# An antibody Fv against MraZ, mutant by mutant

Our starting design was an antibody Fv that sat across helices, strands and loops of MraZ, a transcriptional regulator from Deinococcus radiodurans. Every structure and binding effect here was computed, and none was measured.

The target: MPFGEYPYTIDDKGRVVMPPAFREFVEDGLILTRGMEGCLYAFPLPGWKRVEEQLEGLPLTDAGSRAFVRFFYSGASKARLDNQSRVSIPQTLRAFAGLDSDVIVAGAPGRLEFWNPQRWEAAIAAVQAEPPQPDLLANFVA

The starting design: VH: QITLKESGPTLVKPTQTLTLTCTVSGFSRRIPFVHWIRQPPGKALEWLGVIFGNEVTEYNAAFMSRLTITKDNSKNQVVLTMNNMDPVDTATYYCARDGDYHDGPAYWGQGTLVTVSS VL: DIQMTQSPSSLSASVGDRVTITCKASQDVKHNVAWYQQKPGKAPKLLIYDASTRLTGVPDRFSGSGYGTDFTFTISSLQPEDIATYFCQQLWGLWWTFGQGTKLEIK

Here is the predicted structure of the unmutated complex.
């Protein structure tokens, strides 16, 4: 499971050096797509079919589920690390996530996330301002 | 310097299980991901499945009920097992691998023709 | 499944001619298309990946273009050694499919 956050830069061709801690996680390829909070998600290519099956299992009668699936799939792009361990992020995904020069590469359960640094700070501040509800955290420390 | 070579029987009877071995060389400590692809005589290529470096497998839905791909890193081998062979399964079977930094199989074995006689 | 419809199915041309082969994907595959050359009795040989990038060592006369659903493969000046079957492949996701091929012959 990837964890930690790492400040990196994006070059003029849209490439970001993958933090060493995350390279093995995505060494066989990855899928980049739009994240729910204006970031990018990166999923390892091995096991991607299971993610697709979960998306296909969402209720089609729910407008939110259909919109999410459309949002998620239409933005998806396959990628691979190059010989300098960099991932190339398509311009459309860079525009969506506001990636210009600085980027935060963060681990999450089953994925990586690429964030605009100001959006990342805002997302962390939002959690601190409105902590998770007690029942969500009931077994966290146990 | 990456090389792949298929080996196994060239003649199989209907209903029997086919086992083919791909021997892979020119890589680091573990076998990278490997595809199995077949080509019936005079027909298009058909992707059968893949095994990744972490041993996750994905199969073509048309074959998944009778197809298993495994690997043995100690022998540098990837093994295809296909149950219940039928004359329509007569094809040249290839193992192949993508390039290190791009999608698409750049390294192919020579292929082995497997005939399923009725 | 994403279908790859390739045309023409066969093609006859003279040495020096410009040859064009097309593939149409049944849905958007972005730039995730590869092109292969296969000579009789041989394994396929990758020529082009990511729709337009030549593999190292592939002659300049081979080129590819396209994005989305419509893709083109071109041989700018046909040589005698280019007699082969050519086919495309979509590489989106894990459900890889191949075009049915174009058999190229020299007049």
């Amino acid at each position: 499971m990837p964890f930690g956050e790492y400040p990196y830069t994006i070059d003029d061709k849209g490439r970001v050096v993958m933090p060493p801690a995350f390279r093995e996680f995505v060494e066989d390829g990855l899928i980049l797509t739009r994240g729910m909070e204006g970031c990018l998600y990166a999923f390892p290519l091995p096991g991607w079919k299971r993610v697709e099956e979960q998306l296909e299992g969402l209720p089609l009668t729910d407008a939110g589920s259909r919109a999410f699936v459309r949002f998620f799939y239409s933005g998806a792009s396959k990628a691979r690390l190059d010989n300098q361990s960099r991932v190339s992020i398509p311009q459309t995904l860079r525009a969506f996530a506001g990636l210009d020069s600085d980027v935060i590469v963060a681990g999450a359960p089953g994925r990586l996330e690429f964030w605009n640094p100001q959006r990342w700070e805002a997302a962390i501040a939002a959690v601190q301002a409105e902590p998770p509800q007690p029942d969500l955290l009931a077994n966290f420390v146990a | 310097q990456i090389t792949l070579k298929e080996s196994g029987p060239t003649l199989v009877k209907p209903t029997q299980t086919l086992t083919l071995t791909c021997t892979v060389s020119g890589f680091s400590r573990r076998i990278p991901f490997v595809h199995w692809i077949r080509q019936p005589p005079g027909k298009a290529l058909e992707w059968l499945g893949v095994i990744f470096g972490n041993e996750v497998t994905e199969y073509n839905a048309a074959f998944m009920s009778r197809l298993t791909i495994t690997k043995d890193n100690s022998k540098n081998q990837v093994v295809l097992t296909m149950n219940n062979m039928d004359p329509v399964d007569t094809a040249t079977y290839y193992c192949a691998r993508d390039g290190d930094y791009h999608d698409g199989p750049a390294y192919w074995g020579q292929g082995t023709l497997v005939t399923v006689s009725s | 499944d994403i279908q790859m419809t390739q045309s023409p199915s066969s093609l006859s041309a003279s040495v020096g001619d410009r040859v064009t082969i097309t593939c149409k994907a049944s849905q958007d595959v972005k730039h995730n298309v590869a092109w292969y050359q296969q000579k009789p009795g041989k394994a396929p040989k990758l020529l082009i990946y990511d729709a337009s990038t030549r593999l190292t060592g592939v002659p300049d006369r081979f080129s590819g273009s396209g994005y989305g659903t419509d893709f083109t493969f071109t041989i700018s000046s046909l040589q005698p050694e280019d007699i082969a079957t050519y086919f495309c492949q979509q590489l989106w996701g894990l459900w890889w499919t191949f075009g049915q091929g174009t058999k190229l012959e020299i007049k």

Let us walk around the interface, numbering each chain sequentially. From CDR-H1, heavy Arg30 made a salt bridge with target Glu27, while heavy Phe33 lay against target Asp28 and Arg80. CDR-H2 covered target Leu45 and Pro46. In CDR-H3, heavy Asp98 and Asp103 paired with target Arg80, and CDR-L3 ran alongside target Lys78, with light Leu94 reaching target Leu45.

## 1. Light Trp95 to Arg

Now, when it came to light Trp95 to Arg, predicted binding got worse. This CDR-L3 tryptophan had no consistent contact with the target, and the mutant could not be placed reliably, so the contacts offered no explanation. The starting design remained the running best.

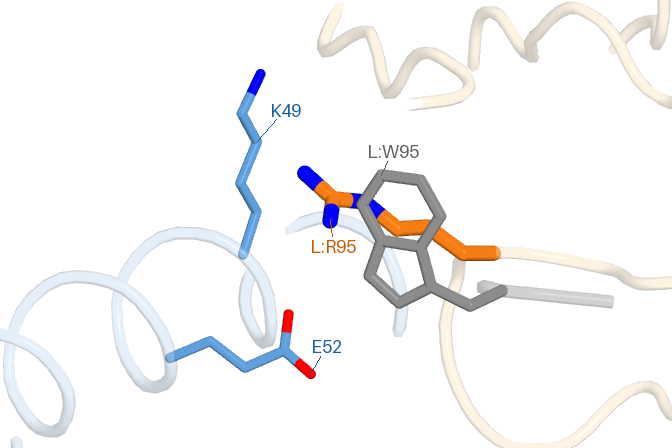
Light Trp95 to Arg, with the old side chain in gray, the new one in orange, and target Lys49 and Glu52 in blue. Only one of the repeated predictions is pictured each time, with dashes for its possible hydrogen bonds; the text counts only contacts that most of the models share.

## 2. Heavy Pro32 to Arg

The next mutant was heavy Pro32 to Arg; modelled binding was enhanced. The proline in CDR-H1 had made no lasting contact, whereas arginine formed a salt bridge with target Asp28 and a hydrogen bond to the backbone of target Glu27. A long, positive side chain plausibly suited this acidic loop. The mutant became the running best.

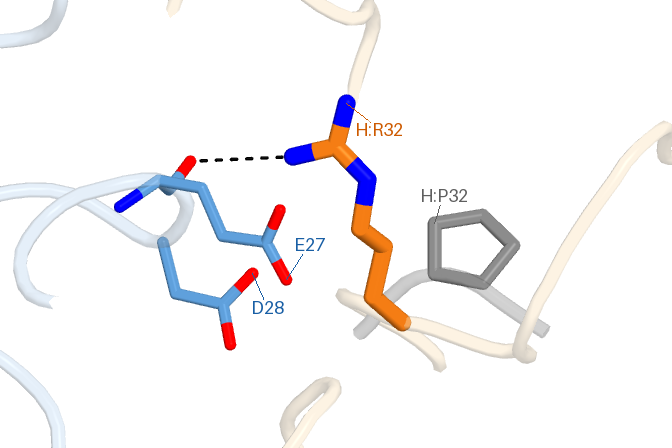
Heavy Pro32 to Arg, with target Glu27 and Asp28.

## 3. Heavy Gly53 to Lys and light Leu94 to Trp

Together, heavy Gly53 to Lys and light Leu94 to Trp were predicted to weaken binding greatly. The glycine had made a backbone hydrogen bond to target Asp28, and the leucine had rested on target Leu45. With both enlarged, no dependable binding arrangement emerged. Crowding was a possible cause, though we could not assign it to either site. Neither mutation was kept.

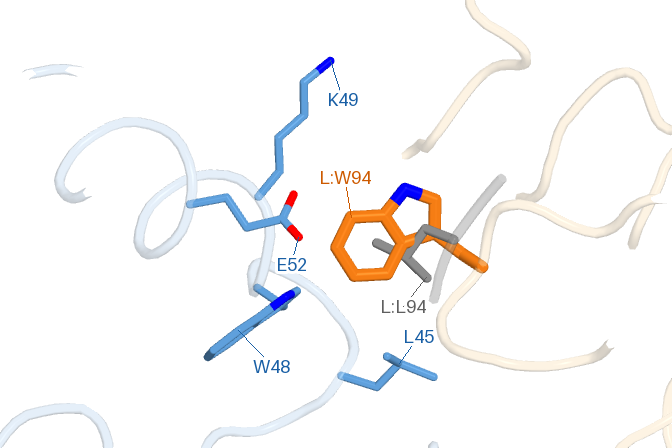
Light Leu94 to Trp, with target Leu45, Trp48, Lys49 and Glu52.

## 4. Heavy Phe33 to Ser and heavy Asn54 to Ser

In the modelled complex, heavy Phe33 to Ser with heavy Asn54 to Ser was roughly affinity-neutral. Heavy Ser33 traded the ring's packing against target Asp28 and Arg80 for a hydrogen bond to Asp28. Heavy Ser54 only grazed target Pro46, where asparagine had packed, and heavy Gly99 lost its backbone hydrogen bond to target Arg80. Gains and losses may have cancelled, and the running best stood.

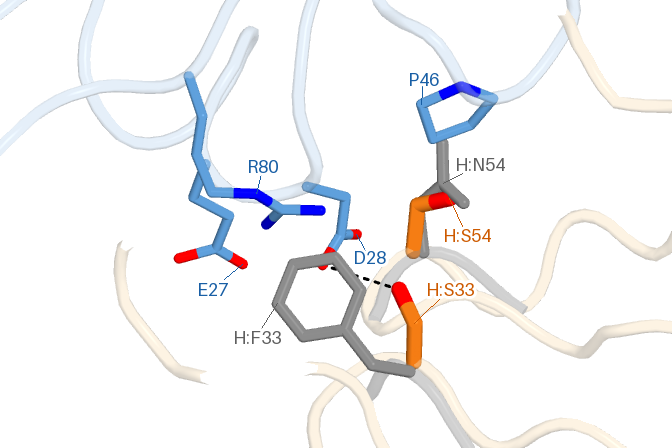
Heavy Phe33 to Ser and Asn54 to Ser, with target Glu27, Asp28, Pro46 and Arg80.

## 5. Heavy Asp103 to Glu and light Leu91 to Ser

As for heavy Asp103 to Glu with light Leu91 to Ser, predicted binding stayed about where it was. The longer acid kept its salt bridge to target Lys78 but lost the one to Arg80. Light Ser91 retained the backbone hydrogen bond to target Lys78, and heavy Asn54 gained one to target Asp28, perhaps compensating. The pair was not carried forward.

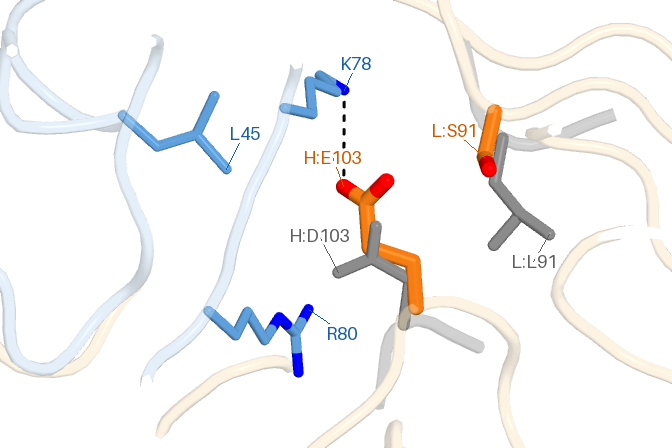
Heavy Asp103 to Glu and light Leu91 to Ser, with target Leu45, Lys78 and Arg80.

## 6. Heavy His102 to Asp

Then came heavy His102 to Asp; computed binding was sharply diminished. The histidine had made a backbone hydrogen bond to target Arg80, and the mutant found no convincing fit. Another acid in an already acidic CDR-H3, near target Asp82, may have unsettled the loop. Histidine stayed.

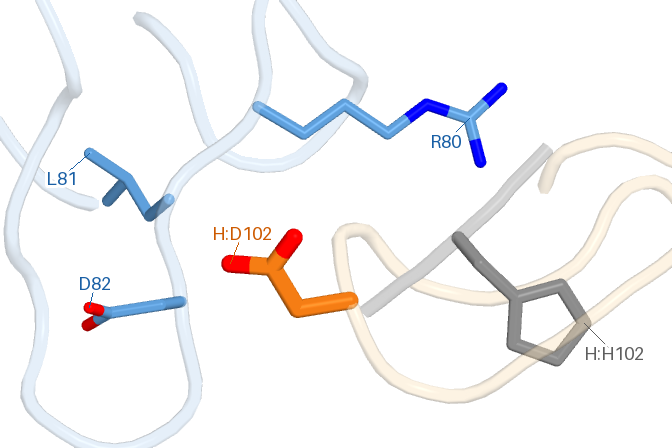
Heavy His102 to Asp, with target Arg80, Leu81 and Asp82.

## 7. Heavy Asp103 to Leu

Heavy Asp103 to Leu was predicted to weaken binding. Leucine lay against target Lys78 and Arg80, but it could not form the salt bridges that aspartate had made with them. Recall that glutamate had been tolerated here in a double mutant, so charge probably mattered more than exact shape. The running best kept its aspartate.

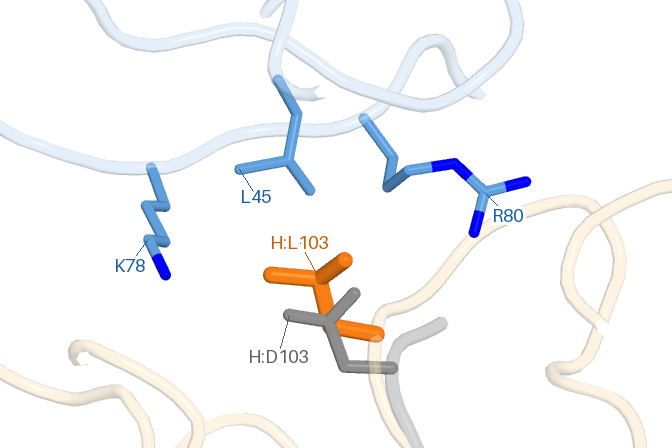
Heavy Asp103 to Leu, with target Leu45, Lys78 and Arg80.

## 8. Heavy Phe52 to Leu and light Trp95 to Tyr

Heavy Phe52 to Leu with light Trp95 to Tyr was, by prediction, a strongly affinity-reducing change. In the running best, the phenylalanine had covered target Asp28 and Pro46, and the tryptophan had leaned on target Lys49. The mutant's placement was too uncertain to read. Smaller side chains may have left gaps, but neither mutation was tested alone, and both were dropped.

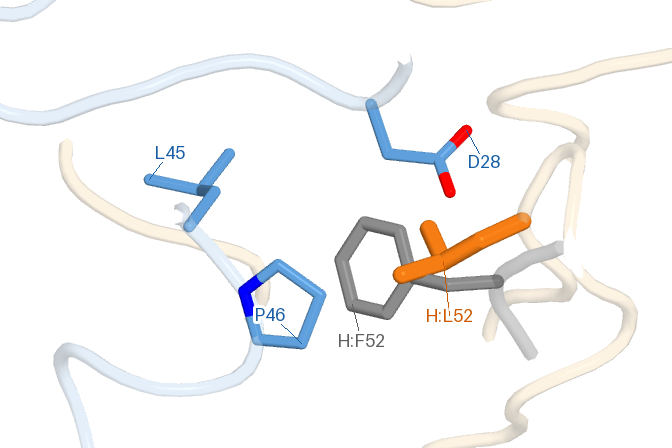
Heavy Phe52 to Leu, with target Asp28, Leu45 and Pro46.

## 9. Heavy Phe33 to Ser and light Trp95 to Arg

Now, with heavy Phe33 to Ser and light Trp95 to Arg, predicted binding got far better. Heavy Ser33 replaced the ring's packing with a backbone hydrogen bond to target Asp28. Light Arg95 gave up the contact with target Lys49 and found no regular partner. Elsewhere, heavy Thr57 gained a backbone hydrogen bond to that lysine and heavy Arg32 settled against target Glu27, while heavy Gly99 lost its bond to target Arg80.

Notice that we had met both mutations before, the serine in a neutral pair and the arginine as a setback on the starting design. Their effects seemed to depend on context, and the contacts did not fully explain so large a gain. Both entered the running best.

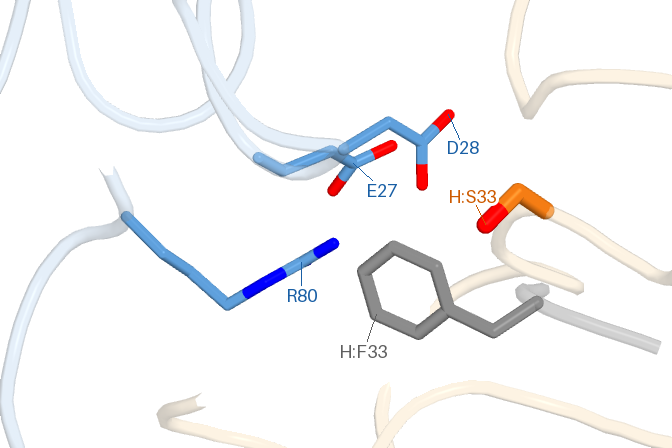
Heavy Phe33 to Ser, with target Glu27, Asp28 and Arg80.

## 10. Heavy Arg32 to Lys

This mutant carried heavy Arg32 to Lys; modelled binding was essentially preserved. Arginine had lain against target Glu27 and hydrogen-bonded to its backbone, but had also sat near the positive target Arg80. Lysine merely brushed target Glu27 and Asp28, so reduced repulsion may have offset the lost contact. Arginine stayed in the running best.

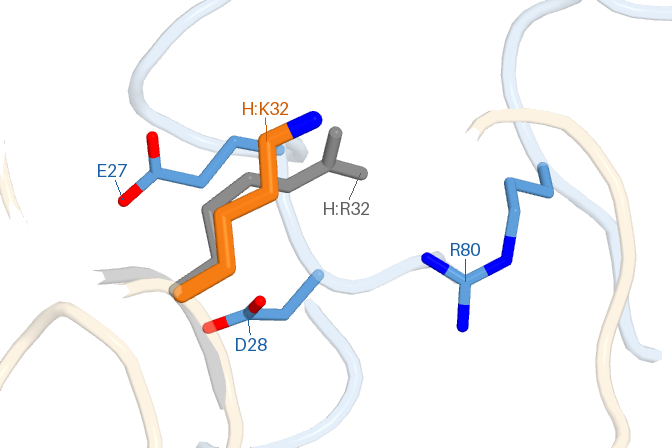
Heavy Arg32 to Lys, with target Glu27, Asp28 and Arg80.

## 11. Light Leu94 to Asp

Light Leu94 to Asp was predicted to weaken binding severely. Leucine had nestled against target Leu45 and Lys49, and the mutant yielded no trustworthy complex. An acid near a lysine might sound attractive, but this patch probably wanted hydrocarbon, and stripping water from a carboxylate is costly. Leucine was retained.

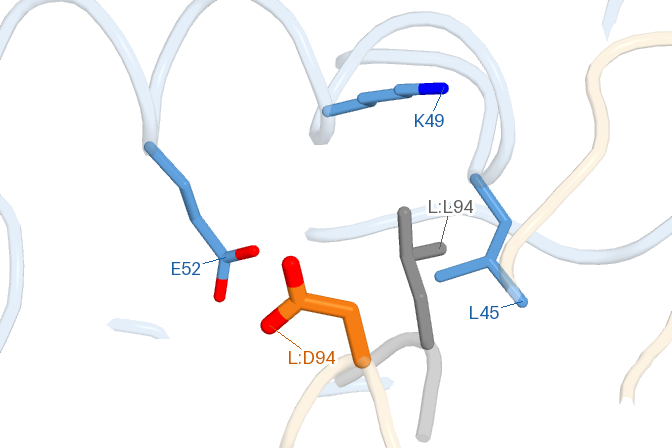
Light Leu94 to Asp, overlaid on the earlier design's pose, with target Leu45, Lys49 and Glu52.

## 12. Heavy Arg32 to Lys and heavy Tyr101 to Ser

For the computed complex, heavy Arg32 to Lys with heavy Tyr101 to Ser was affinity-reducing. This time the lysine formed a salt bridge with target Glu27. The tyrosine had spanned target Asp82 and Asn83, whereas serine reached only Asp82, and heavy His102 lost its backbone hydrogen bond to target Arg80. Since lysine alone had been neutral, losing the ring was the likelier cause. Neither mutation was kept.

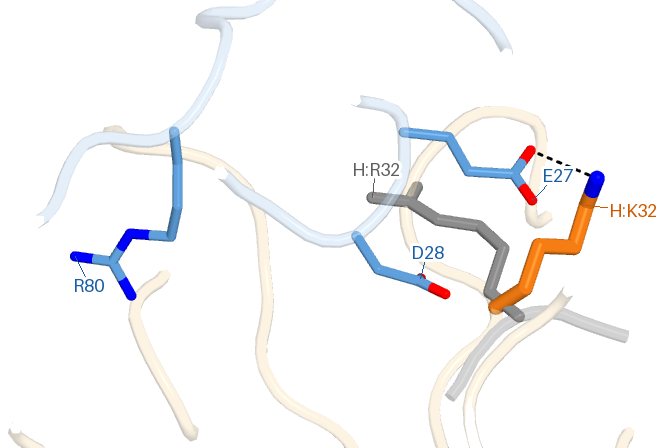
Heavy Arg32 to Lys, shown with target Glu27, Asp28 and Arg80.

## 13. Heavy Arg32 to Lys and heavy Glu58 to Gln

When it came to heavy Arg32 to Lys with heavy Glu58 to Gln, predicted binding hardly moved. Lysine only skimmed target Glu27 and Asp28, and glutamine reduced the salt bridge with target Lys49 to a faint touch. That bridge apparently contributed little, as can happen when water competes for the charges. The running best was unchanged.

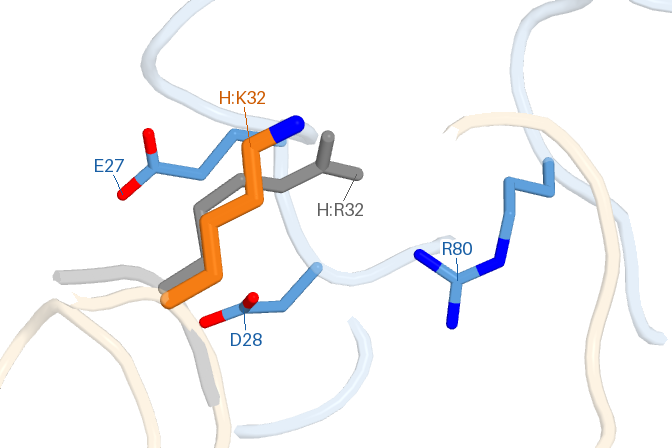
Heavy Arg32 to Lys, alongside target Glu27, Asp28 and Arg80.

## 14. Heavy Ser33 to Ala and light Leu91 to Asp

Next was heavy Ser33 to Ala with light Leu91 to Asp; predicted binding was enhanced. Alanine kept the backbone hydrogen bond to target Asp28 and added packing against it. Light Asp91 kept its backbone bond to target Lys78, whose charge may have suited it, although no salt bridge appeared. Heavy Arg29 took over from heavy Arg30 in pairing with target Glu24, and light Leu94 reached target Trp48. We could not separate the two mutations' contributions, and both joined the running best.

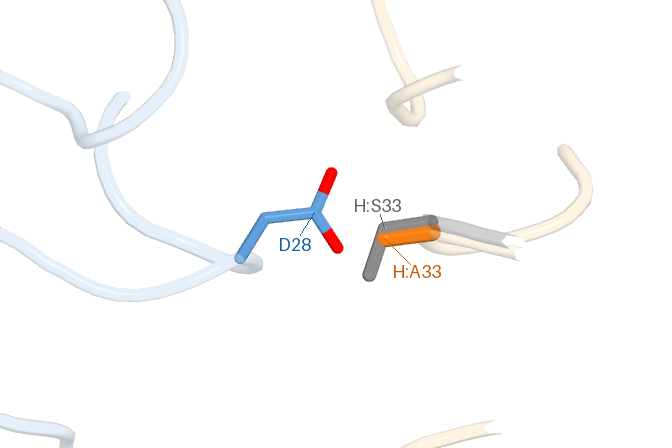
Heavy Ser33 to Ala, with target Asp28.

## 15. Heavy Arg30 to Gln and light Leu94 to Phe

Heavy Arg30 to Gln with light Leu94 to Phe was predicted to weaken binding. Glutamine lost the salt bridge to target Glu27, while phenylalanine held on to target Trp48 and Lys49 but lost Leu45. Heavy Arg29 and Thr57 also lost their bonds to the target. New contacts, including a salt bridge from light Arg95 to target Glu52, apparently did not compensate. Either mutation could have been responsible, and neither was kept.

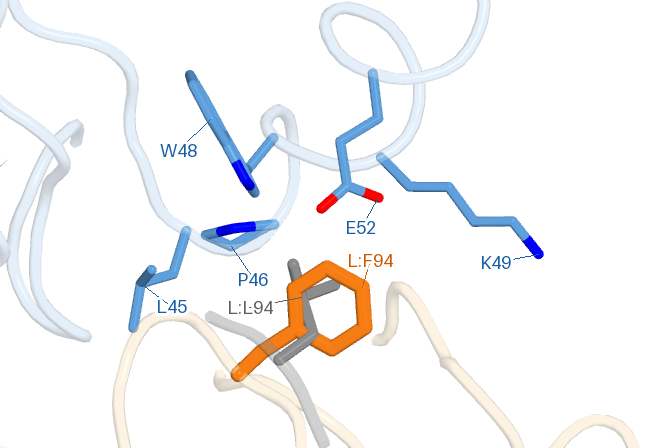
Light Leu94 to Phe, with target Leu45, Pro46, Trp48, Lys49 and Glu52.

## What this target wants from a binder

The best design overall was mutant 14, which had a confidently modelled interface and was predicted to bind far better than the start. It carried heavy Pro32 to Arg, heavy Phe33 to Ala, light Leu91 to Asp and light Trp95 to Arg.

Its sequence: VH: QITLKESGPTLVKPTQTLTLTCTVSGFSRRIRAVHWIRQPPGKALEWLGVIFGNEVTEYNAAFMSRLTITKDNSKNQVVLTMNNMDPVDTATYYCARDGDYHDGPAYWGQGTLVTVSS VL: DIQMTQSPSSLSASVGDRVTITCKASQDVKHNVAWYQQKPGKAPKLLIYDASTRLTGVPDRFSGSGYGTDFTFTISSLQPEDIATYFCQQDWGLRWTFGQGTKLEIK

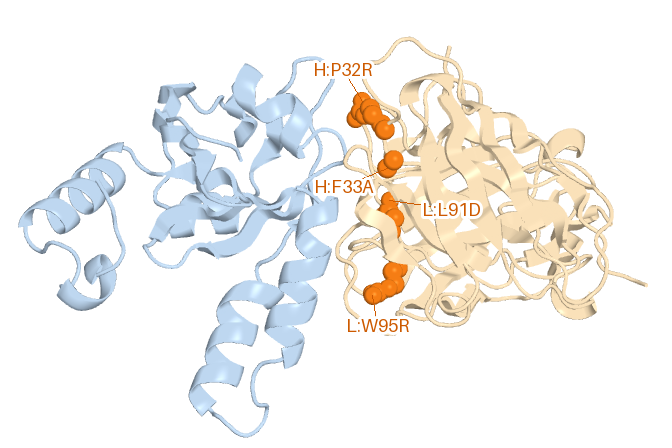
The whole final complex, with the target in pale blue, the binder in pale orange, and side chains that differ from the start as orange spheres.

So what did the predictions favor? First, they favored complementary charge. Arginines at heavy 29, 30 and 32 faced target Glu24 and Glu27, with lysine tolerated at heavy 32. Acids at heavy 98 and 103 answered target Arg80, whereas the acid at heavy 58 seemed dispensable.

Second, they favored well-sized packing groups: heavy Phe52 over target Leu45 and Pro46, heavy Tyr101 across target Asp82 and Asn83, and light Leu94 against target Leu45, Trp48 and Lys49. Light Trp92, never varied, covered target Ile31 and Ala76 through Lys78. Backbone hydrogen bonds tied heavy Ala33 and Gly53 to target Asp28, heavy His102 to target Arg80, and light Asp91 to target Lys78.

The predictions argued against aspartate at light 94 or heavy 102, and against leucine at heavy 103. Less certainly, because the mutations came in pairs, they disfavored extra bulk at heavy 53 or light 94, losing the ring at heavy 52 or 101, and losing the charge at heavy 30. And they favored a small residue at heavy 33 together with arginine at light 95, a combination whose benefit neither mutation had shown in its earlier setting.